Antibody substitutions at a helical surface of FlhD

The antibody Fv studied here covers a mostly helical surface of FlhD, a flagellar transcriptional regulator from Burkholderia mallei. Two stretches of the target contribute leucines, alanines and a valine, alongside glutamates, a lysine and other polar residues. Nothing here is measured: both the structures and the outcomes are computed predictions.

Target sequence: MSATSEMLAEINEVNLSYLLLAQRLLREDKAMGMFRMGISEELADVLVNLTLAQTVKLAASNQMLCRFRFDDHALLSSLADKGRSSAVSHAHSAILMAGQPVESLR

Starting antibody: VH: QVELVQSGAEVKKPGESLKISCKGSGYTNFTYTIGWVRQAPGKGLEWMGEILINHGVIEYSPSFQGQVTISADKSISTAYLQWSSLKASDTAMYYCARYNLLKLAFDYWGQGTLVTVSS VL: DIALTQPASVSGSPGQSITISCTGTSSDVRDYEYVSWYQQHPGKAPKLMIYEVSKRPSGVSNRFSGSKSGNTASLTISGLQAEDEADYYCSSSTEFTDIVVFGGGTKLTVL

Predicted starting complex, target first:
């Protein structure tokens, strides 16, 4: 098994776990599931109604289905580069305050 | 090489409990479930249900829902079929089989576990 | 729920072709996109012969072929041989329900 094939298999497993978790959260409490997953009601309605075969077919992708909720590279870089200036302090504050609701971010 | 190895034959009395096993090896793909298929003596194949072992996702045939329990231990790649109280009508050969969720077919079968329930 | 009906038995002579039918109760053609066929010799586990109506797994002879028309799937065995004598089961599934259904089985006798 090549290293590339192993990484693709890992992507597929993350996708499957992501989809199964989304379905479980949405079936338990739709509004809270949407909040925790950061997804619209339209997408939630599709995901919760997938069969296992459909879920596995969707998970068998060469790309990650989930994505980061925010794309502020400066914030993430600041966290990785500990020991730098007051910008790190501001980044930590912004992260704490960015516990924002996840609906309709795009 | 894919292999499904089932536990040995069982002779039981009505009312007793039973748990039989199916250990899979030689594959790691997430697209596979382990299905359980019953074959009563001289009769055809009946799908009982399936389990996606690594995630514990279970589907039952409507005909067997509530009559058996399907479970797994993912640490040893083993699926189980379990009765809380056996009936004489549970006498059958029980196969486990690997089900491909993309092709919707059973591509490898265990050797079967014969369960005999008689007074 | 879909039910699959097969003839109880069929017979043929060595070298001939035979066809085993599998007719479903559903008129929805999508219920017949994932028909598979299994061969079972006495005392043995079933073996996959055909999946997705007409596809053969590696190691299955090209004497075995599958087709469908409407709500009927067919397994054809050409060049019939003595070792083909077995029980044959069709199965239908769909990605829309996660339910698997088997036909009642057909006993093939090679005379």
């Amino acid at each position: 098994m090549s290293a590339t094939s192993e990484m693709l298999a890992e992507i597929n497993e993350v996708n499957l776990s992501y989809l199964l978790l989304a379905q479980r959260l949405l079936r338990e409490d739709k509004a809270m599931g949407m909040f925790r997953m950061g997804i619209s009601e339209e997408l939630a309605d599709v995901l919760v109604n997938l069969t296992l075969a459909q879920t596995v077919k969707l998970a068998a992708s060469n790309q990650m289905l989930c994505r980061f909720r925010f794309d502020d590279h400066a914030l993430l870089s600041s966290l990785a580069d500990k020991g730098r200036s007051s910008a790190v302090s501001h980044a930590h504050s912004a992260i704490l305050m960015a516990g924002q609701p996840v609906e309709s971010l795009r | 090489q894919v292999e499904l190895v089932q536990s040995g034959a069982e002779v039981k009395k009505p009312g007793e409990s039973l748990k039989i096993s199916c250990k899979g090896s030689g594959y790691t793909n997430f697209t596979y479930t382990i299905g359980w298929v019953r074959q009563a003596p001289g009769k055809g194949l009946e799908w009982m249900g399936e389990i996606l072992i690594n995630h514990g996702v279970i589907e039952y045939s409507p005909s067997f829902q509530g009559q058996v329990t399907i479970s797994a231990d993912k640490s040893i790649s083993t699926a189980y079929l379990q009765w809380s109280s056996l009936k004489a009508s549970d006498t059958a050969m029980y196969y486990c089989a690997r089900y491909n969720l993309l092709k919707l077919a059973f591509d490898y079968w265990g050797q079967g576990t014969l369960v005999t329930v008689s007074s | 729920d879909i039910a699959l009906t097969q003839p109880a038995s069929v017979s043929g002579s060595p070298g001939q072709s035979i066809t085993i039918s599998c007719t479903g109760t559903s008129s929805d053609v999508r219920d017949y996109e994932y028909v598979s066929w299994y061969q079972q010799h006495p005392g043995k586990a079933p073996k996959l012969m055909i999946y997705e109506v007409s596809k053969r797994p590696s190691g299955v002879s090209n004497r075995f072929s599958g087709s469908k028309s409407g709500n009927t799937a067919s397994l054809t065995i050409s060049g019939l041989q003595a070792e083909d004598e077995a029980d044959y089961y069709c199965s239908s599934s769909t990605e829309f329900t996660d339910i698997v259904v088997f036909g009642g089985g057909t006993k093939l006798t090679v005379l």

Numbering is sequential along each chain, not by an antibody scheme. Antibody residues are labelled heavy or light, and all others belong to FlhD. Each variant is made from, and compared with, the best design so far, called the reference.

1. Summary for heavy Leu101Trp with light Thr97Ser: a large predicted setback. In the reference, heavy Leu101 of CDR-H3 rests against Leu52, Ala53 and Val56, while light Thr97 grazes Thr51. The variant cannot be placed reliably on the target, so crowding by tryptophan is only a plausible explanation. The starting design remains the reference.

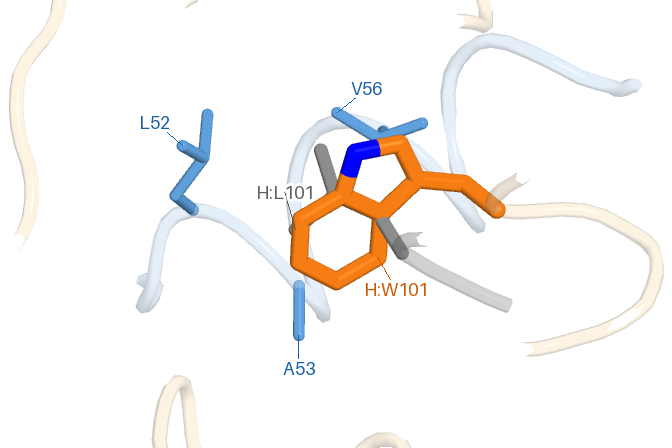
Heavy Leu101Trp beside Leu52, Ala53 and Val56, with the old side chain gray, the new one orange and target residues blue. The close-ups each come from a single predicted structure, whose polar contacts are dashed; the text goes by what most predictions agree on, which may be fewer bonds.

2. The predicted effect of heavy Thr28Arg with light Val35Ile is improved target engagement. Heavy Thr28 in CDR-H1 has no stable contact, whereas the longer, positively charged arginine forms a salt bridge with Glu6 and lies against Ala9. Light position 35 stays off the target. Although heavy Phe30 loses Val56 and heavy His55 its hydrogen bond to Glu13, the pair is carried forward.

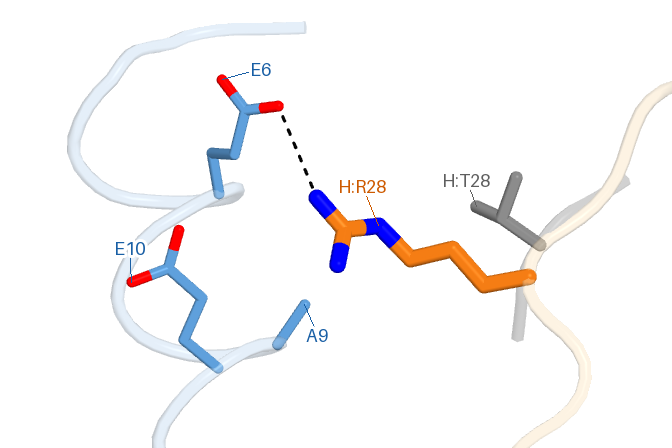
Heavy Thr28Arg with Glu6, Ala9 and Glu10.

3. Heavy His55Tyr with light Glu95Asp seems to diminish predicted affinity. Either ring at heavy position 55, in CDR-H2, meets Leu16 and Leu20. In CDR-L3, the shorter aspartate gives up the Lys57 salt bridge and adds a backbone hydrogen bond to Gln54. Heavy Arg28 also loses Glu6. This variant alone cannot assign the blame, and neither substitution is kept.

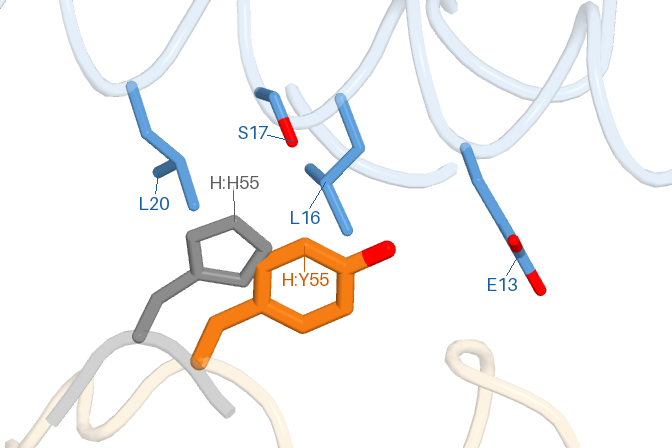
Heavy His55Tyr with Glu13, Leu16, Ser17 and Leu20.

4. Summary for heavy Val57Phe with heavy Leu102Phe: a large computed setback. Heavy position 57 keeps Leu52 but loses Leu20, while heavy position 102 adds Ala60 to Val56 and Lys57. CDR-H1 loses contacts with Glu6 and Asn12, suggesting that the added bulk shifts the antibody's fit. The reference stands.

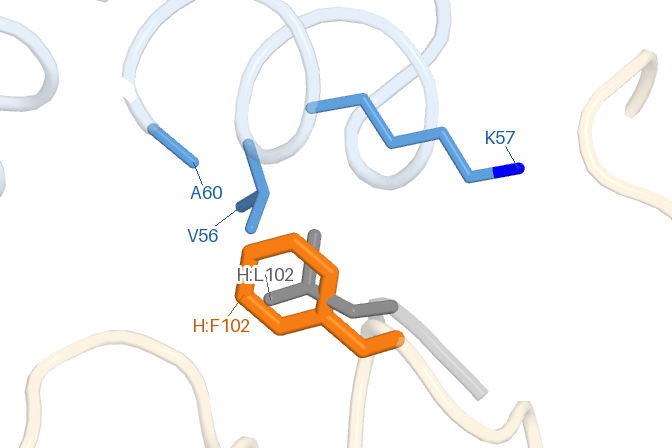
Heavy Leu102Phe with Val56, Lys57 and Ala60.

5. With heavy Thr33Ser and light Glu95Asp, modelled engagement is comparable to the reference. The serine drops a faint contact with Leu52, and the aspartate again trades the Lys57 salt bridge for a backbone bond to Gln54. That bridge appears dispensable, which casts suspicion on the tyrosine in variant 3. The pair is set aside.

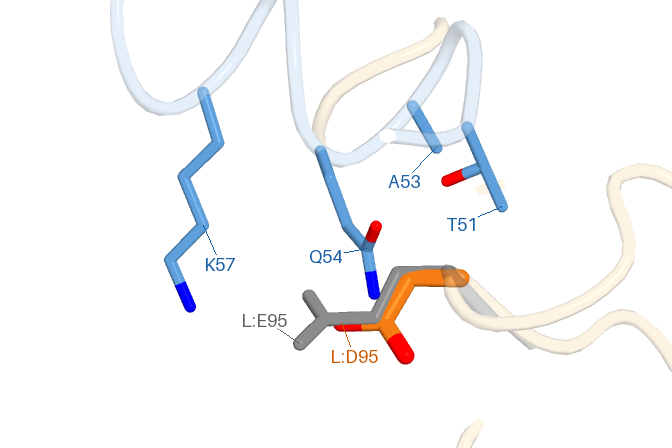
Light Glu95Asp with Thr51, Ala53, Gln54 and Lys57.

6. Heavy Thr31Pro with heavy Thr33Ser seems to enhance predicted affinity. Both CDR-H1 positions lose contact: the proline only brushes Val56, where threonine packs, and the serine leaves Leu52. Neighbouring heavy Phe30, however, regains Val56. Proline restricts the backbone and may hold the loop in a useful shape, though it is not tested alone. This becomes the reference.

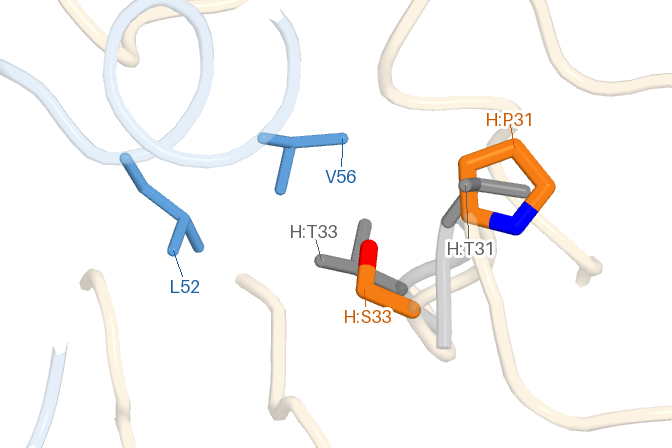
Heavy Thr31Pro and Thr33Ser with Leu52 and Val56.

7. Summary for light Glu95Leu with light Asp98Ser: a neutral change in the prediction. Leucine replaces the Lys57 salt bridge with packing against Ala53 and Lys57, and its backbone bonds to Gln54 as well as Thr51. Serine loses the aspartate's hydrogen bonds to the backbone of Leu52 and Ala53. Gains and losses may cancel, and the reference is unchanged.

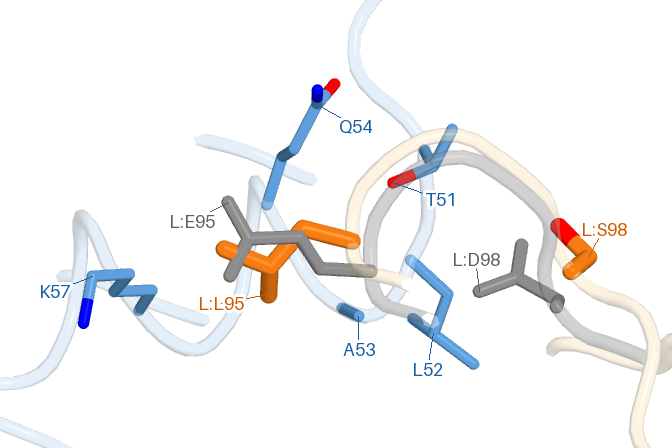
Light Glu95Leu and Asp98Ser with Thr51, Leu52, Ala53, Gln54 and Lys57.

8. Light Thr97Ser with light Asp98Asn gives computed engagement comparable to the reference. Serine, like threonine, only skims Thr51. Asparagine keeps the hydrogen bond to the Leu52 backbone but not to Ala53, so a negative charge seems optional at the start of this helix. Neither is retained.

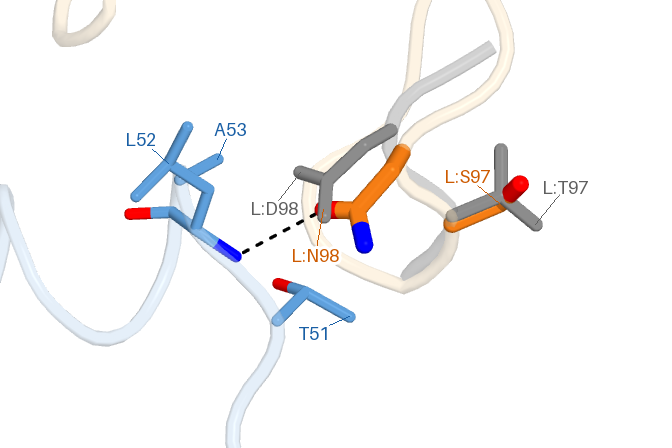
Light Asp98Asn and Thr97Ser with Thr51, Leu52 and Ala53.

9. Heavy Leu101Met with light Phe96Tyr seems to leave predicted affinity intact. Methionine preserves the contacts with Leu52 and Val56 and adds Ala53, probably because a flexible nonpolar chain can adapt to this patch. Either ring at light position 96 sits at the fringe of Thr51 and Gln54. The reference stays.

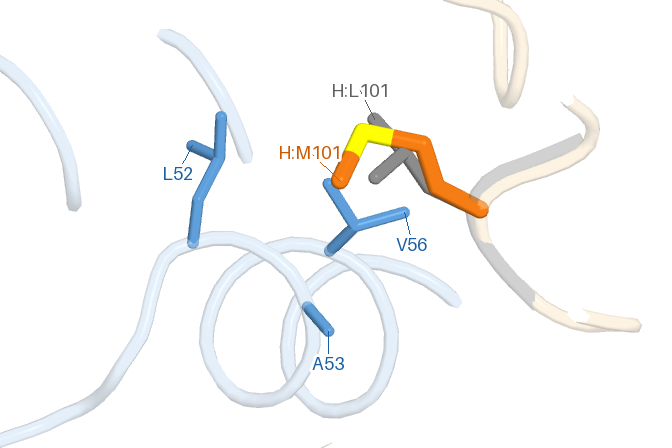
Heavy Leu101Met with Leu52, Ala53 and Val56.

10. Summary for heavy Asn29Ser with light Glu95Asp: a neutral computed change. Heavy position 29 grazes Glu13 before and after, and the aspartate again lacks the Lys57 bridge. Elsewhere, heavy His55 gains a hydrogen bond to Glu13, while heavy Arg28 loses Glu6 and heavy Phe30 its packing against Glu13. The pair is not adopted.

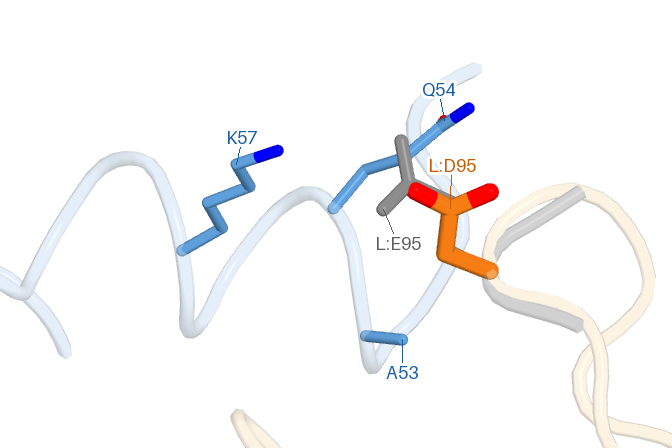
Light Glu95Asp with Ala53, Gln54 and Lys57.

11. The predicted effect of heavy Arg28Ile with light Glu95Asp is slightly reduced engagement. Isoleucine keeps none of the arginine's contacts with Met1, Glu6 and Ala9. The aspartate loses the Lys57 bridge, but that is tolerated in variants 5 and 10, so the short, uncharged isoleucine is the likelier cause. The reference holds.

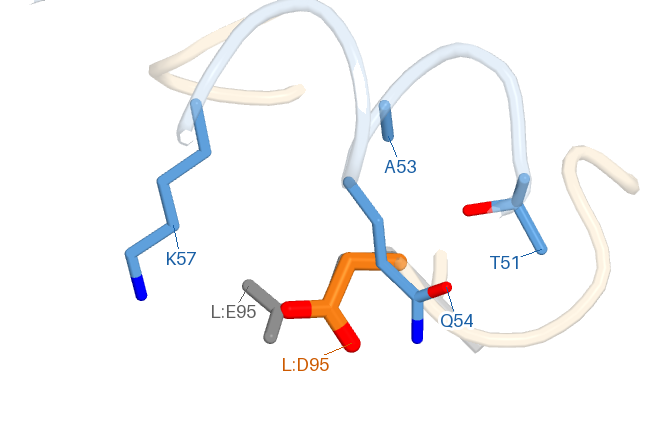
Light Glu95Asp with Thr51, Ala53, Gln54 and Lys57.

12. Heavy Glu50Tyr with heavy Leu104Val seems to diminish modelled affinity. Tyrosine turns a marginal CDR-H2 contact with Leu52 into packing, while the smaller valine in CDR-H3 loses a faint touch on Ala53. Hydrogen bonds to Glu13 and Lys57 appear elsewhere as the Glu6 bridge disappears. These mixed contacts do not explain the result, and both substitutions are dropped.

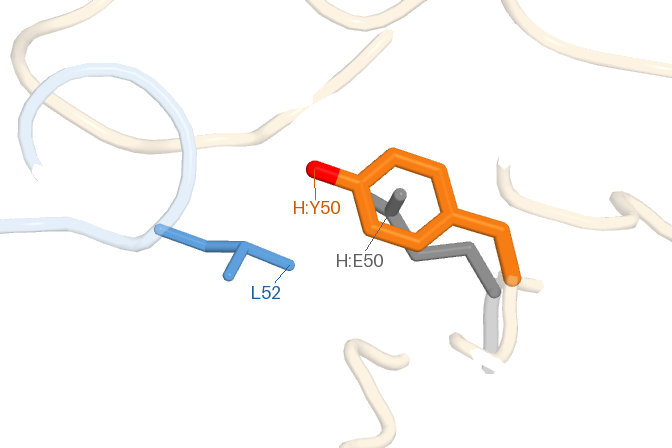
Heavy Glu50Tyr with Leu52.

13. Summary for heavy Asn29Ser with light Thr94Ser: a slight predicted improvement. Heavy Ser29 hydrogen bonds to Glu13, which the asparagine hardly reaches, and light position 94 has no stable contact either way. The bond may help, but its absence in variant 10 suggests that it depends on context. Both substitutions enter the reference.

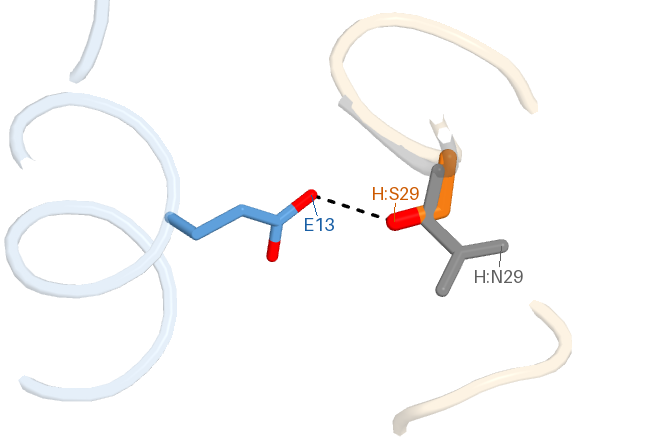
Heavy Asn29Ser with Glu13.

14. With heavy Arg28Tyr and heavy Glu50Trp, expected engagement is comparable to the reference. Tyrosine loses the Glu6 bridge but still lies against Ala9, so reach may matter here as much as charge. Tryptophan, like the glutamate it replaces, only brushes Leu52. Neither is carried forward.

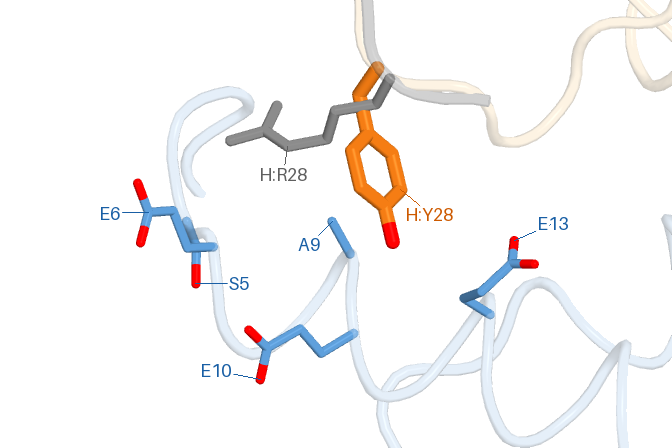
Heavy Arg28Tyr with Ser5, Glu6, Ala9, Glu10 and Glu13.

15. Heavy His55Tyr with light Asp98Asn seems to diminish predicted affinity. Tyrosine keeps Leu16, Ser17 and Leu20 and adds a hydrogen bond to Ser17. Asparagine loses Thr51 and the bond to the Leu52 backbone. Because asparagine is tolerated in variant 8 and this tyrosine also features in variant 3, the tyrosine is the likelier liability, although its contacts do not show why. The reference is retained.

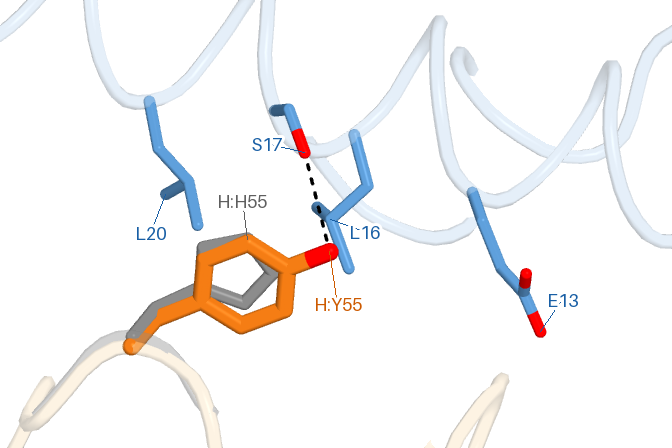
Heavy His55Tyr with Glu13, Leu16, Ser17 and Leu20.

The best design overall is variant 13, predicted to be far better than the start. It carries heavy Thr28Arg, Asn29Ser, Thr31Pro and Thr33Ser, with light Val35Ile and Thr94Ser.

Final antibody: VH: QVELVQSGAEVKKPGESLKISCKGSGYRSFPYSIGWVRQAPGKGLEWMGEILINHGVIEYSPSFQGQVTISADKSISTAYLQWSSLKASDTAMYYCARYNLLKLAFDYWGQGTLVTVSS VL: DIALTQPASVSGSPGQSITISCTGTSSDVRDYEYISWYQQHPGKAPKLMIYEVSKRPSGVSNRFSGSKSGNTASLTISGLQAEDEADYYCSSSSEFTDIVVFGGGTKLTVL

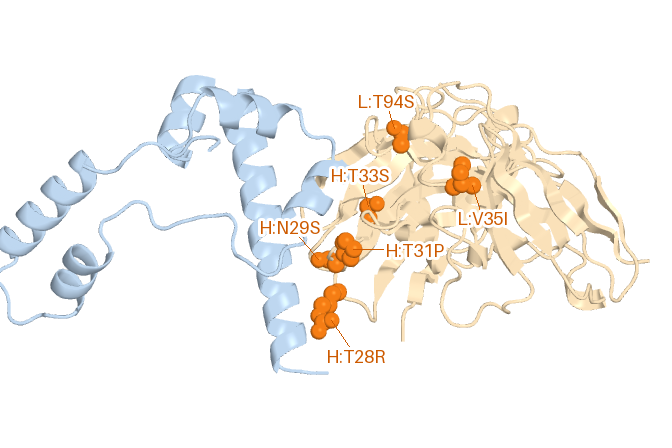
The final complex, with FlhD pale blue, the antibody pale orange and side chains that differ from the start as orange spheres.

Against this surface, the predictions favor a nonpolar centre of carefully limited size. Heavy Phe30 spans both target stretches, from Asn12 and Leu16 to Val56 and Ala60. Heavy Val57, Leu101 and Leu102 cover Leu20, Leu52 and Val56 with aliphatic side chains, and methionine is tolerated at heavy position 101. Histidine is the preferred ring at heavy position 55, over Leu16, Ser17 and Leu20.

Around that centre, they favor a long side chain at heavy position 28 reaching toward Glu6 and Ala9, a small hydrogen bond donor at heavy position 29 near Glu13, and heavy Pro31 paired with Ser33. Light Glu95 and Asp98 engage the stretch from Thr51 to Lys57, but their charges appear negotiable. The predictions discourage tyrosine at heavy position 55 and, mildly, isoleucine at heavy position 28. They also caution against large aromatics at heavy positions 57, 101 and 102, and heavy Tyr50 with Val104, though all of this evidence comes from paired substitutions.